Researcher: A lone tyrosine is the only aromatic residue at this site on a UspA domain-containing protein, amid aliphatic side chains and many acidic ones.

The target sequence is: MTEQQAHRFERGTDGPKVIVAGVDGSDSSLRAAAYAAGLARRQGALLAIVYVQPVLAGGAALGAPVADTTEEIAQDLAAQIRESMERIKGIFDIRWEFHTFRGDPYNGLVKAADDLTADAVVVGASEQAGHRFVGSVAVRLVKAGRWPVTVVP

The starting nanobody is: EVQLVESGGGLVQPGGSLRLSCAASGFTFKYFVMAWFRQAPGKEREGVSGIRTRRGRTYYADSVKGRFTISSDNAKNTVYLQMNSLRPEDTAVYYCARGAPTNNNILDPSRYEYWGKGTLVTVSS

This is the structural model for those sequences.
Amino acid sequence: MTEQQAHRFERGTDGPKVIVAGVDGSDSSLRAAAYAAGLARRQGALLAIVYVQPVLAGGAALGAPVADTTEEIAQDLAAQIRESMERIKGIFDIRWEFHTFRGDPYNGLVKAADDLTADAVVVGASEQAGHRFVGSVAVRLVKAGRWPVTVVP
Amino acid sequence: EVQLVESGGGLVQPGGSLRLSCAASGFTFKYFVMAWFRQAPGKEREGVSGIRTRRGRTYYADSVKGRFTISSDNAKNTVYLQMNSLRPEDTAVYYCARGAPTNNNILDPSRYEYWGKGTLVTVSS
């Protein structure tokens, strides 16, 4: 009996190769990224963490004394995620990238998933600021029917 | 578990000072937005001040600028609100809140998912 006959499933070949995880800084989105990291590790897949930066109307900075730029906010989120992944690196070996896209969250995630040739998309169950369980982005991704979508509570 | 515990409230005369503290636990403090809100009886909760703990950038409501100073001690996971030149209209329950690093409207209470129980500040003669 050869080893090939004993192993019908091969890690990294029989499942997703690229998993996109959408994050917006909320705890639910970060839990979704952590879940996706576990999937990527077990599948030998690339974890692509995607933050979609909002586009401010009019181009003028909003905010009283010093306006935070959307770029500074994205850099701070990236730093948080990088530190979390570095803590894991001593325990797990995960290939990962952090990507930013601009626009609305849904269209940005679709563009990211297309550009990165995603095999699966993972998002959190709700967004901050009043969005519900299975928020509008998650519902739209499922309705688009283009990728397997996991919504993490 | 995210926990926020306020302290330092009390009774003070107009023109006096108080320093509020918010001890935070259950998260990596330096990556979040921390803010103080207040709610007087019969009024809506309103933003007072906020700080991005990683960069130290601060935000103030117009009504408190020049009188209140927010700061953080990232080593102690603590946010402070130094309140000077207190007025009777500053009387309220003061709440500490934690928002996501992506919060871009610092004084909007709908942008905050975790709240402390509050500490009462009374300014009266």

Modeller: All structures and binding outcomes here are computed predictions, with no laboratory measurement behind them. Numbering runs sequentially along each chain, without an antibody scheme. That tyrosine is the target's Tyr51, which the binder touches with Thr102 in CDR3. The binder's CDR1 and CDR2 face a helical stretch carrying Glu72, Asp76 and Glu83.

Researcher: The first design makes the replacement E113R in the binder's CDR3, where Glu113 sits near a like charge, the target's Asp27. What happens?

Modeller: It is a poorer predicted binder than the start, which remains the running best. Arg113 only grazes the target's Glu127 and Gln128 and forms no salt bridge with Asp27. The contacts don't explain the decline.

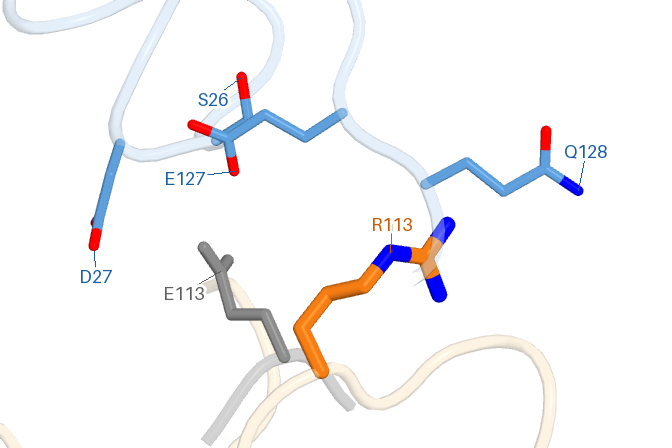
E113R near target Ser26, Asp27, Glu127 and Gln128, with the old side chain gray, the new one orange and the target's residues blue. Throughout, dashed lines are the polar contacts of just the one model drawn; the discussion ignores those that don't recur across predictions.

Researcher: In CDR2, Arg52 rests against the target's Ile73. How does R52Y compare?

Modeller: The result is a poorer predicted binder, so the arginine stays. Tyrosine still lies against Ile73, which suggests that the missing positive charge matters beside this acidic surface.

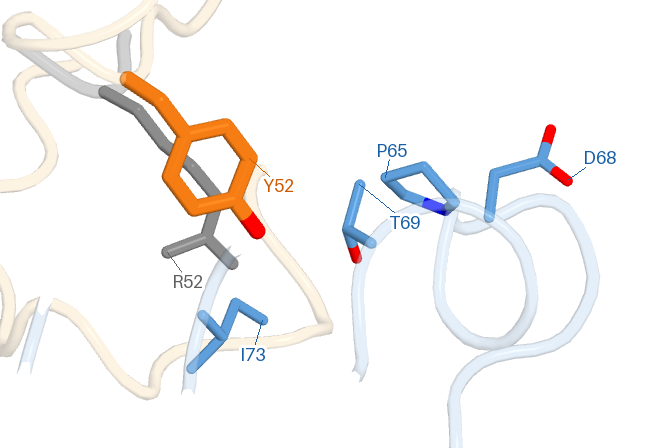
R52Y with target Pro65, Asp68, Thr69 and Ile73.

Researcher: Next come R55K, G99P and S110K together. Arg55 in CDR2 lies against the target's Glu72 and Asp76, with a salt bridge to the latter and a hydrogen bond to Gln75. Gly99 and Ser110 in CDR3 make no lasting contact.

Modeller: That design is a far poorer predicted binder and is dropped. It has no reliable placement on the target. Proline might distort CDR3, but the three effects cannot be separated.

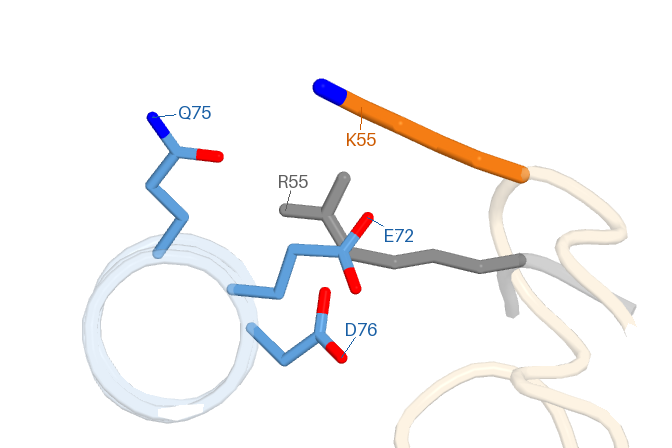
R55K with target Glu72, Gln75 and Asp76.

Researcher: What about R52H, again replacing the arginine that touches the target's Ile73?

Modeller: Histidine makes it a far poorer predicted binder than the start, with no dependable docked arrangement. Like tyrosine, it is a mostly uncharged ring, so this position probably needs arginine's charge or flexible reach.

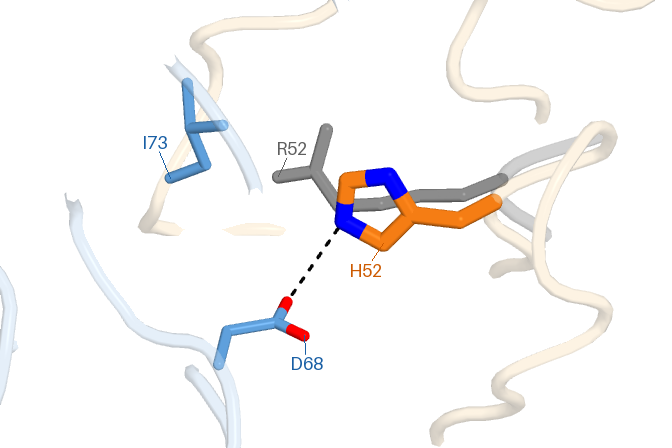
R52H with target Asp68 and Ile73.

Researcher: Arg111 in CDR3 has no consistent contact with the target. What does R111G do?

Modeller: It is a comparable predicted binder, and the start remains the running best. Glycine is equally uninvolved, although the binder's Asn104 now meets the target's Ile73. This arginine seems to contribute little.

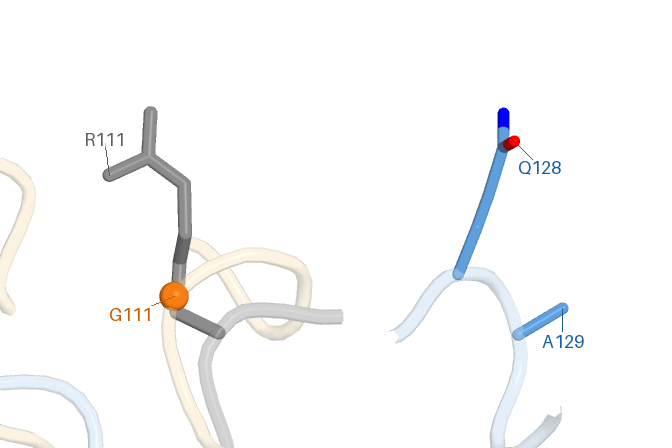
R111G with target Gln128 and Ala129.

Researcher: Phe32 in CDR1 just brushes the target's Asp27 and Gln80. And with F32Y?

Modeller: This is a better predicted binder and becomes the running best. Tyr32 hydrogen-bonds to Gln80. The added hydroxyl probably lets the same ring reach a polar partner.

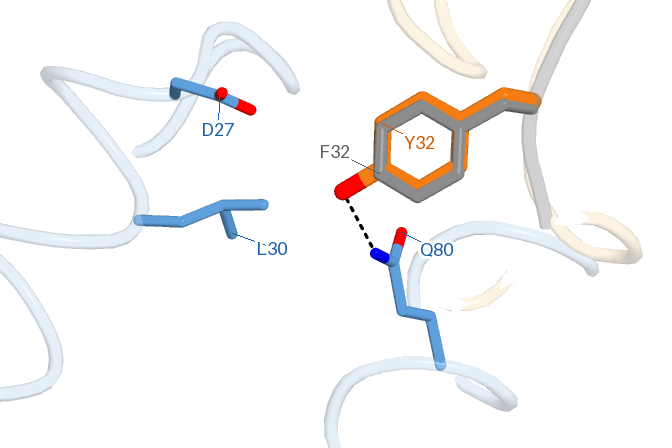
F32Y with target Asp27, Leu30 and Gln80.

Researcher: Then Y32R replaces that tyrosine, the hydrogen-bond partner of the target's Gln80.

Modeller: Against the running best, it is a poorer predicted binder, so Tyr32 is kept. Arginine merely skims Asp27 and Gln80. Elsewhere, the binder's Glu113 gains a hydrogen bond to the Asp27 backbone, while its Pro101 loses touch with the target's Gly25. A rigid ring may position a polar tip better than a flexible chain does.

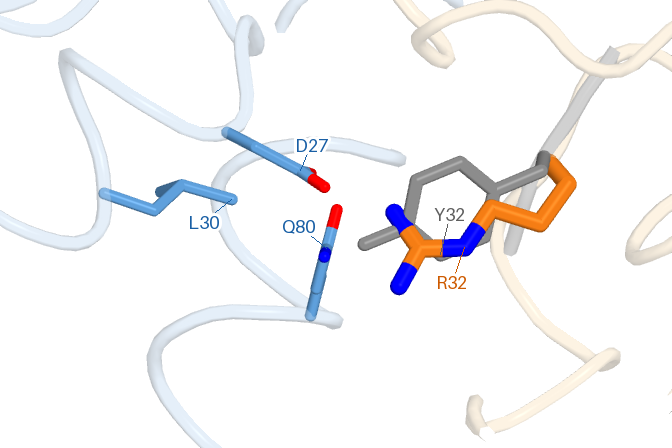
Y32R with target Asp27, Leu30 and Gln80.

Researcher: Thr102 in CDR3 hydrogen-bonds to the backbone of the target's Asp24 and nestles among Asp24, Gly25, Tyr51, Ile73 and Leu77. How does T102K fare?

Modeller: It yields a far poorer predicted binder and is discarded. The complex cannot be modelled with confidence. Threonine offers both a hydroxyl and a methyl group to this partly hydrophobic pocket, where lysine is probably too long and its charge costly to bury.

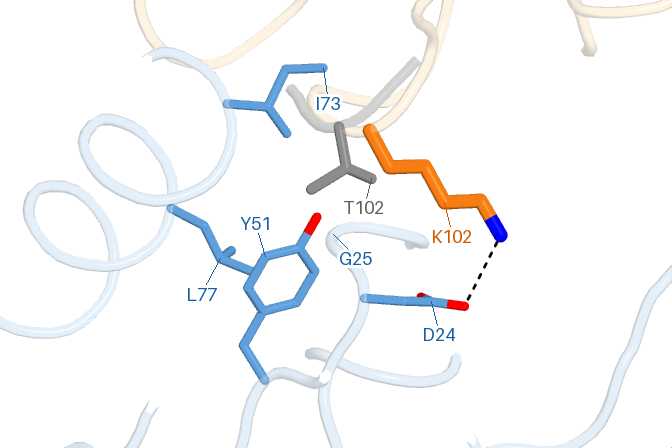
T102K with target Asp24, Gly25, Tyr51, Ile73 and Leu77.

Researcher: Tyr31 in CDR1 lies across the target's Ala79, Gln80 and Glu83, hydrogen-bonding to Glu83. What comes of Y31K?

Modeller: A far poorer predicted binder comes of it, with no trustworthy position on the target, so Tyr31 stays. Lysine could in principle pair with Glu83, but it presumably cannot replace a broad ring against the helix.

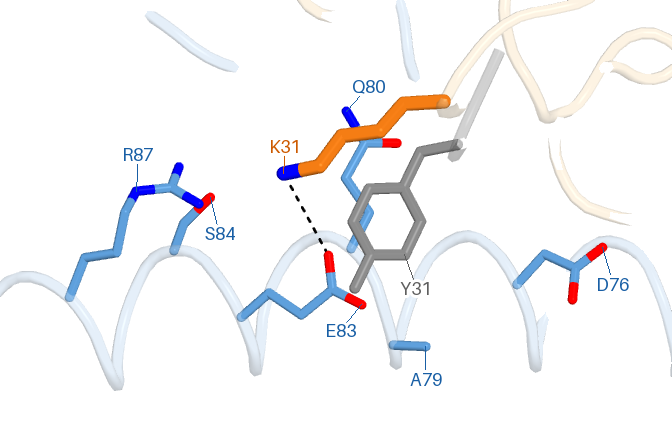
Y31K with target Asp76, Ala79, Gln80, Glu83, Ser84 and Arg87.

Researcher: Pro101 in CDR3 touches the target's Gly25. What about P101V?

Modeller: Valine makes the design a better predicted binder, and it joins Tyr32 in the running best. Val101 sits against the target's Asp76 and Leu77. Its branched, nonpolar side chain likely fits beside the leucine, though removing proline may also relax the loop.

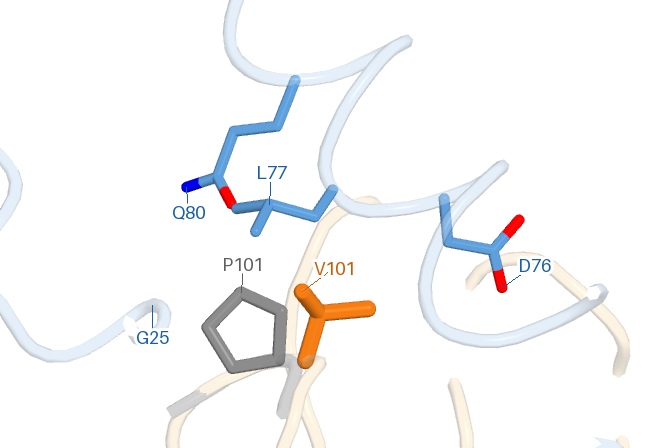
P101V with target Gly25, Asp76, Leu77 and Gln80.

Researcher: Y31F removes the hydroxyl from the ring that covers the target's Ala79, Gln80 and Glu83 and hydrogen-bonds to Glu83.

Modeller: It is neither a better nor a poorer predicted binder, and the running best stands. Phenylalanine covers the same residues without the hydrogen bond. Taken with the lysine result, that suggests the ring is what counts.

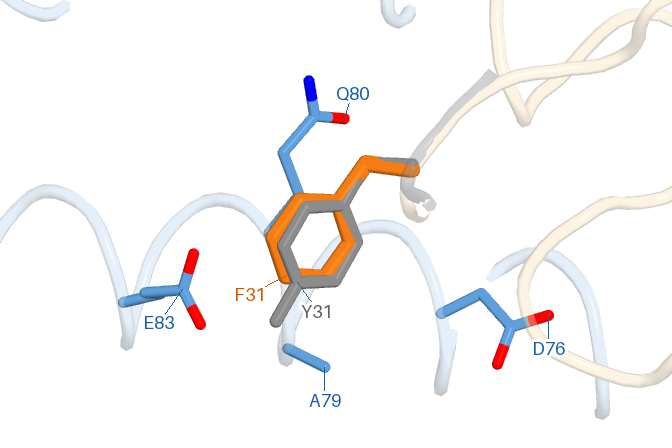
Y31F with target Asp76, Ala79, Gln80 and Glu83.

Researcher: The binder's Glu113 now lies near the like charges of the target's Asp27 and Glu127. What does E113H change?

Modeller: Little: the design is a similar predicted binder and is not carried forward. Histidine makes no persistent contact. Neither removing nor reversing this charge has helped, so any repulsion is probably minor.

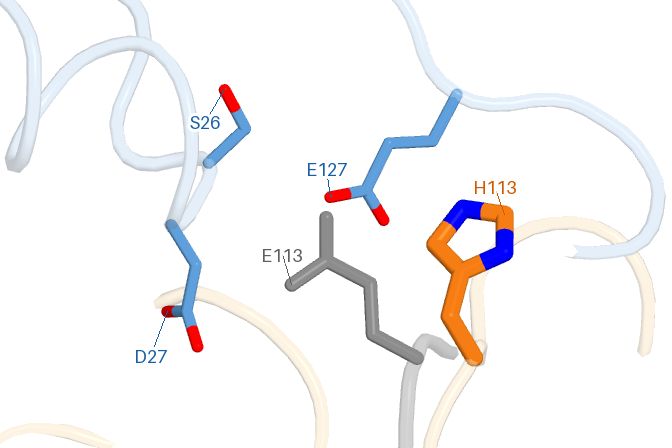
E113H with target Ser26, Asp27 and Glu127.

Researcher: R55N replaces the CDR2 arginine that leans on the target's Glu72, hydrogen-bonds to Gln75 and forms a salt bridge with Asp76.

Modeller: This one is about as good a predicted binder as the running best, which keeps Arg55. Asparagine holds none of those contacts. They may be exposed enough that water substitutes for them, which also cautions against blaming R55K for the earlier triple replacement's result.

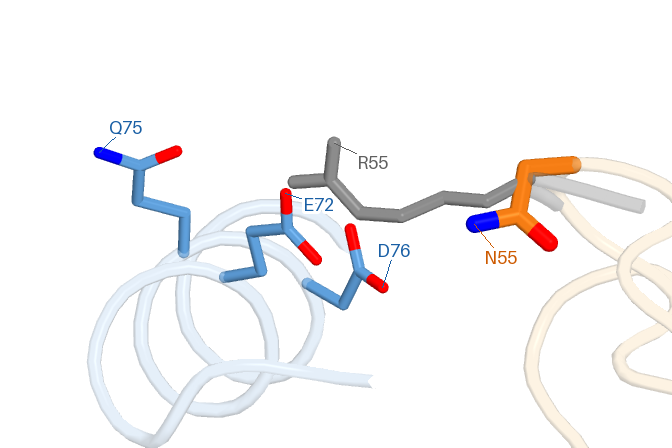
R55N with target Glu72, Gln75 and Asp76.

Researcher: Another design combines Y31F, R54Y and E113P. Tyr31 covers the target's Ala79, Gln80 and Glu83 and hydrogen-bonds to Glu83. Arg54 in CDR2 rests on Asp76 and forms a salt bridge with it, while Glu113 is near Asp27 and Glu127.

Modeller: Together they give a better predicted binder, and all three enter the running best. Phe31 keeps the packing, Tyr54 spreads over Asp76 and Ala79, and Pro113 has no stable contact. The binder's Asn104 also meets the target's Ile73. Y31F alone made little difference, so the gain may come from another ring on the helix, a stiffer CDR3, or the combination.

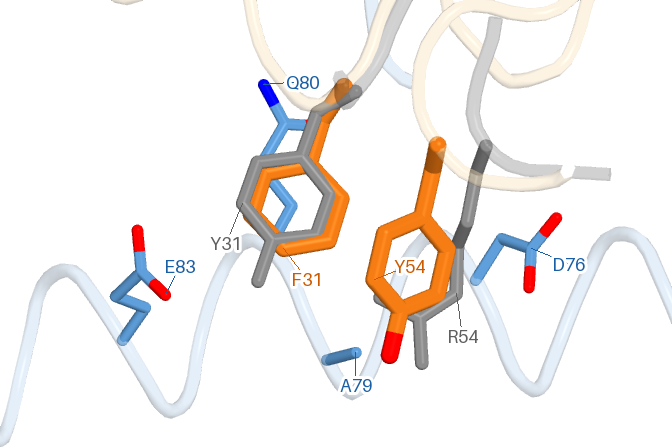
Y31F and R54Y with target Asp76, Ala79, Gln80 and Glu83.

Researcher: Tyr59 in CDR2 hydrogen-bonds to the target's Asp68. How does Y59T do?

Modeller: As a predicted binder it is roughly level with the running best, so Tyr59 remains. Threonine doesn't engage the target, and the binder's Asn104 loses its contact with Ile73. Both interactions appear dispensable.

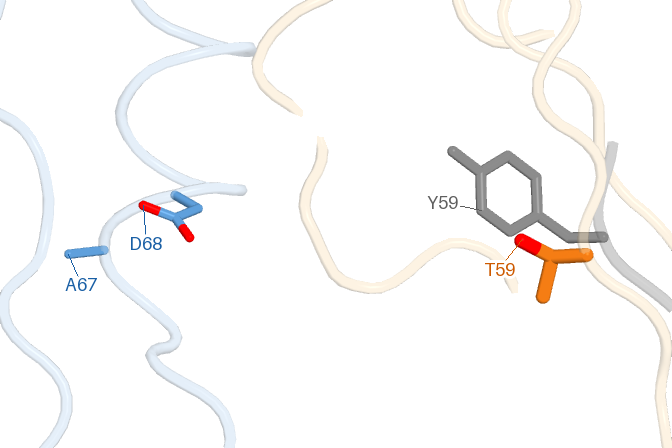
Y59T with target Ala67 and Asp68.

Researcher: Now take R57M, T102Y and N104H. Arg57 in CDR2 forms salt bridges with the target's Asp68 and Glu72 and hydrogen-bonds to the Ala67 backbone. Thr102 fills the pocket by Tyr51, bonded to the Asp24 backbone, and Asn104 touches Ile73.

Modeller: The combination is a far poorer predicted binder and is set aside. No convincing complex emerges. Crowding the pocket would fit the T102K result, but losing Arg57's charge or enlarging Asn104 could also be responsible.

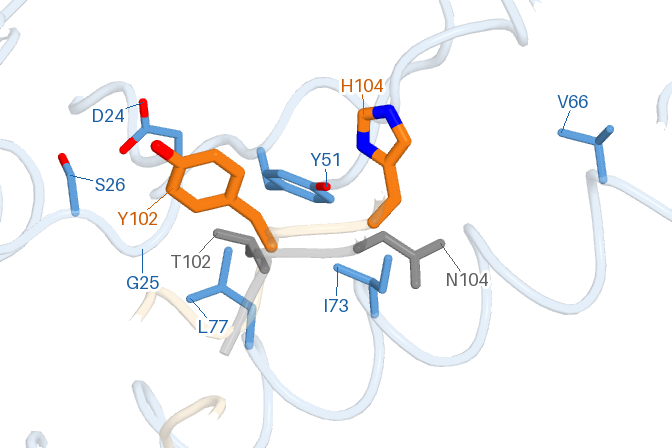
T102Y and N104H with target Asp24, Gly25, Ser26, Tyr51, Val66, Ile73 and Leu77.

Researcher: Which design is best overall?

Modeller: The one carrying Y31F, F32Y, R54Y, P101V and E113P. It is a far better predicted binder than the start, with a confidently modelled interface.

Its sequence is: EVQLVESGGGLVQPGGSLRLSCAASGFTFKFYVMAWFRQAPGKEREGVSGIRTYRGRTYYADSVKGRFTISSDNAKNTVYLQMNSLRPEDTAVYYCARGAVTNNNILDPSRYPYWGKGTLVTVSS

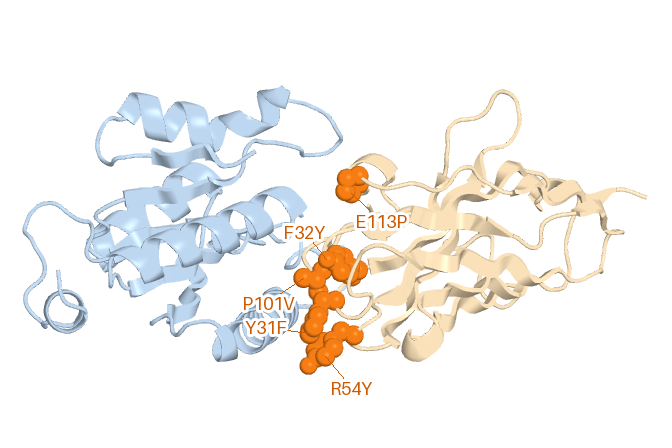
The whole final complex, with the target pale blue, the binder pale orange and side chains that differ from the start as orange spheres.

Researcher: What does this target want from a binder?

Modeller: The predictions favor a small, hydroxyl-bearing threonine at binder position 102, bonded to the target's Asp24 backbone beside Tyr51, Ile73 and Leu77, with valine at 101 against Leu77. They favor an aromatic ring at 31, over the target's Ala79, Gln80 and Glu83, and tyrosine at 32, although its hydrogen bond to Gln80 is not evident in the final model. Tyrosine at 54 also fits the helix, but was never assessed alone.

Arginine is favored at binder position 52, where it ends up paired with the target's Asp68. The binder's Lys30, Arg57 and Arg98 also form salt bridges, though their individual worth is unknown, while positions 55, 59 and 111 tolerate smaller side chains.

The predictions argue against rings at 52, long side chains at 102, and adding positive charge simply because the target is acidic. Lysine at 31 or 102 and arginine at 32 or 113 all give poorer predicted binders.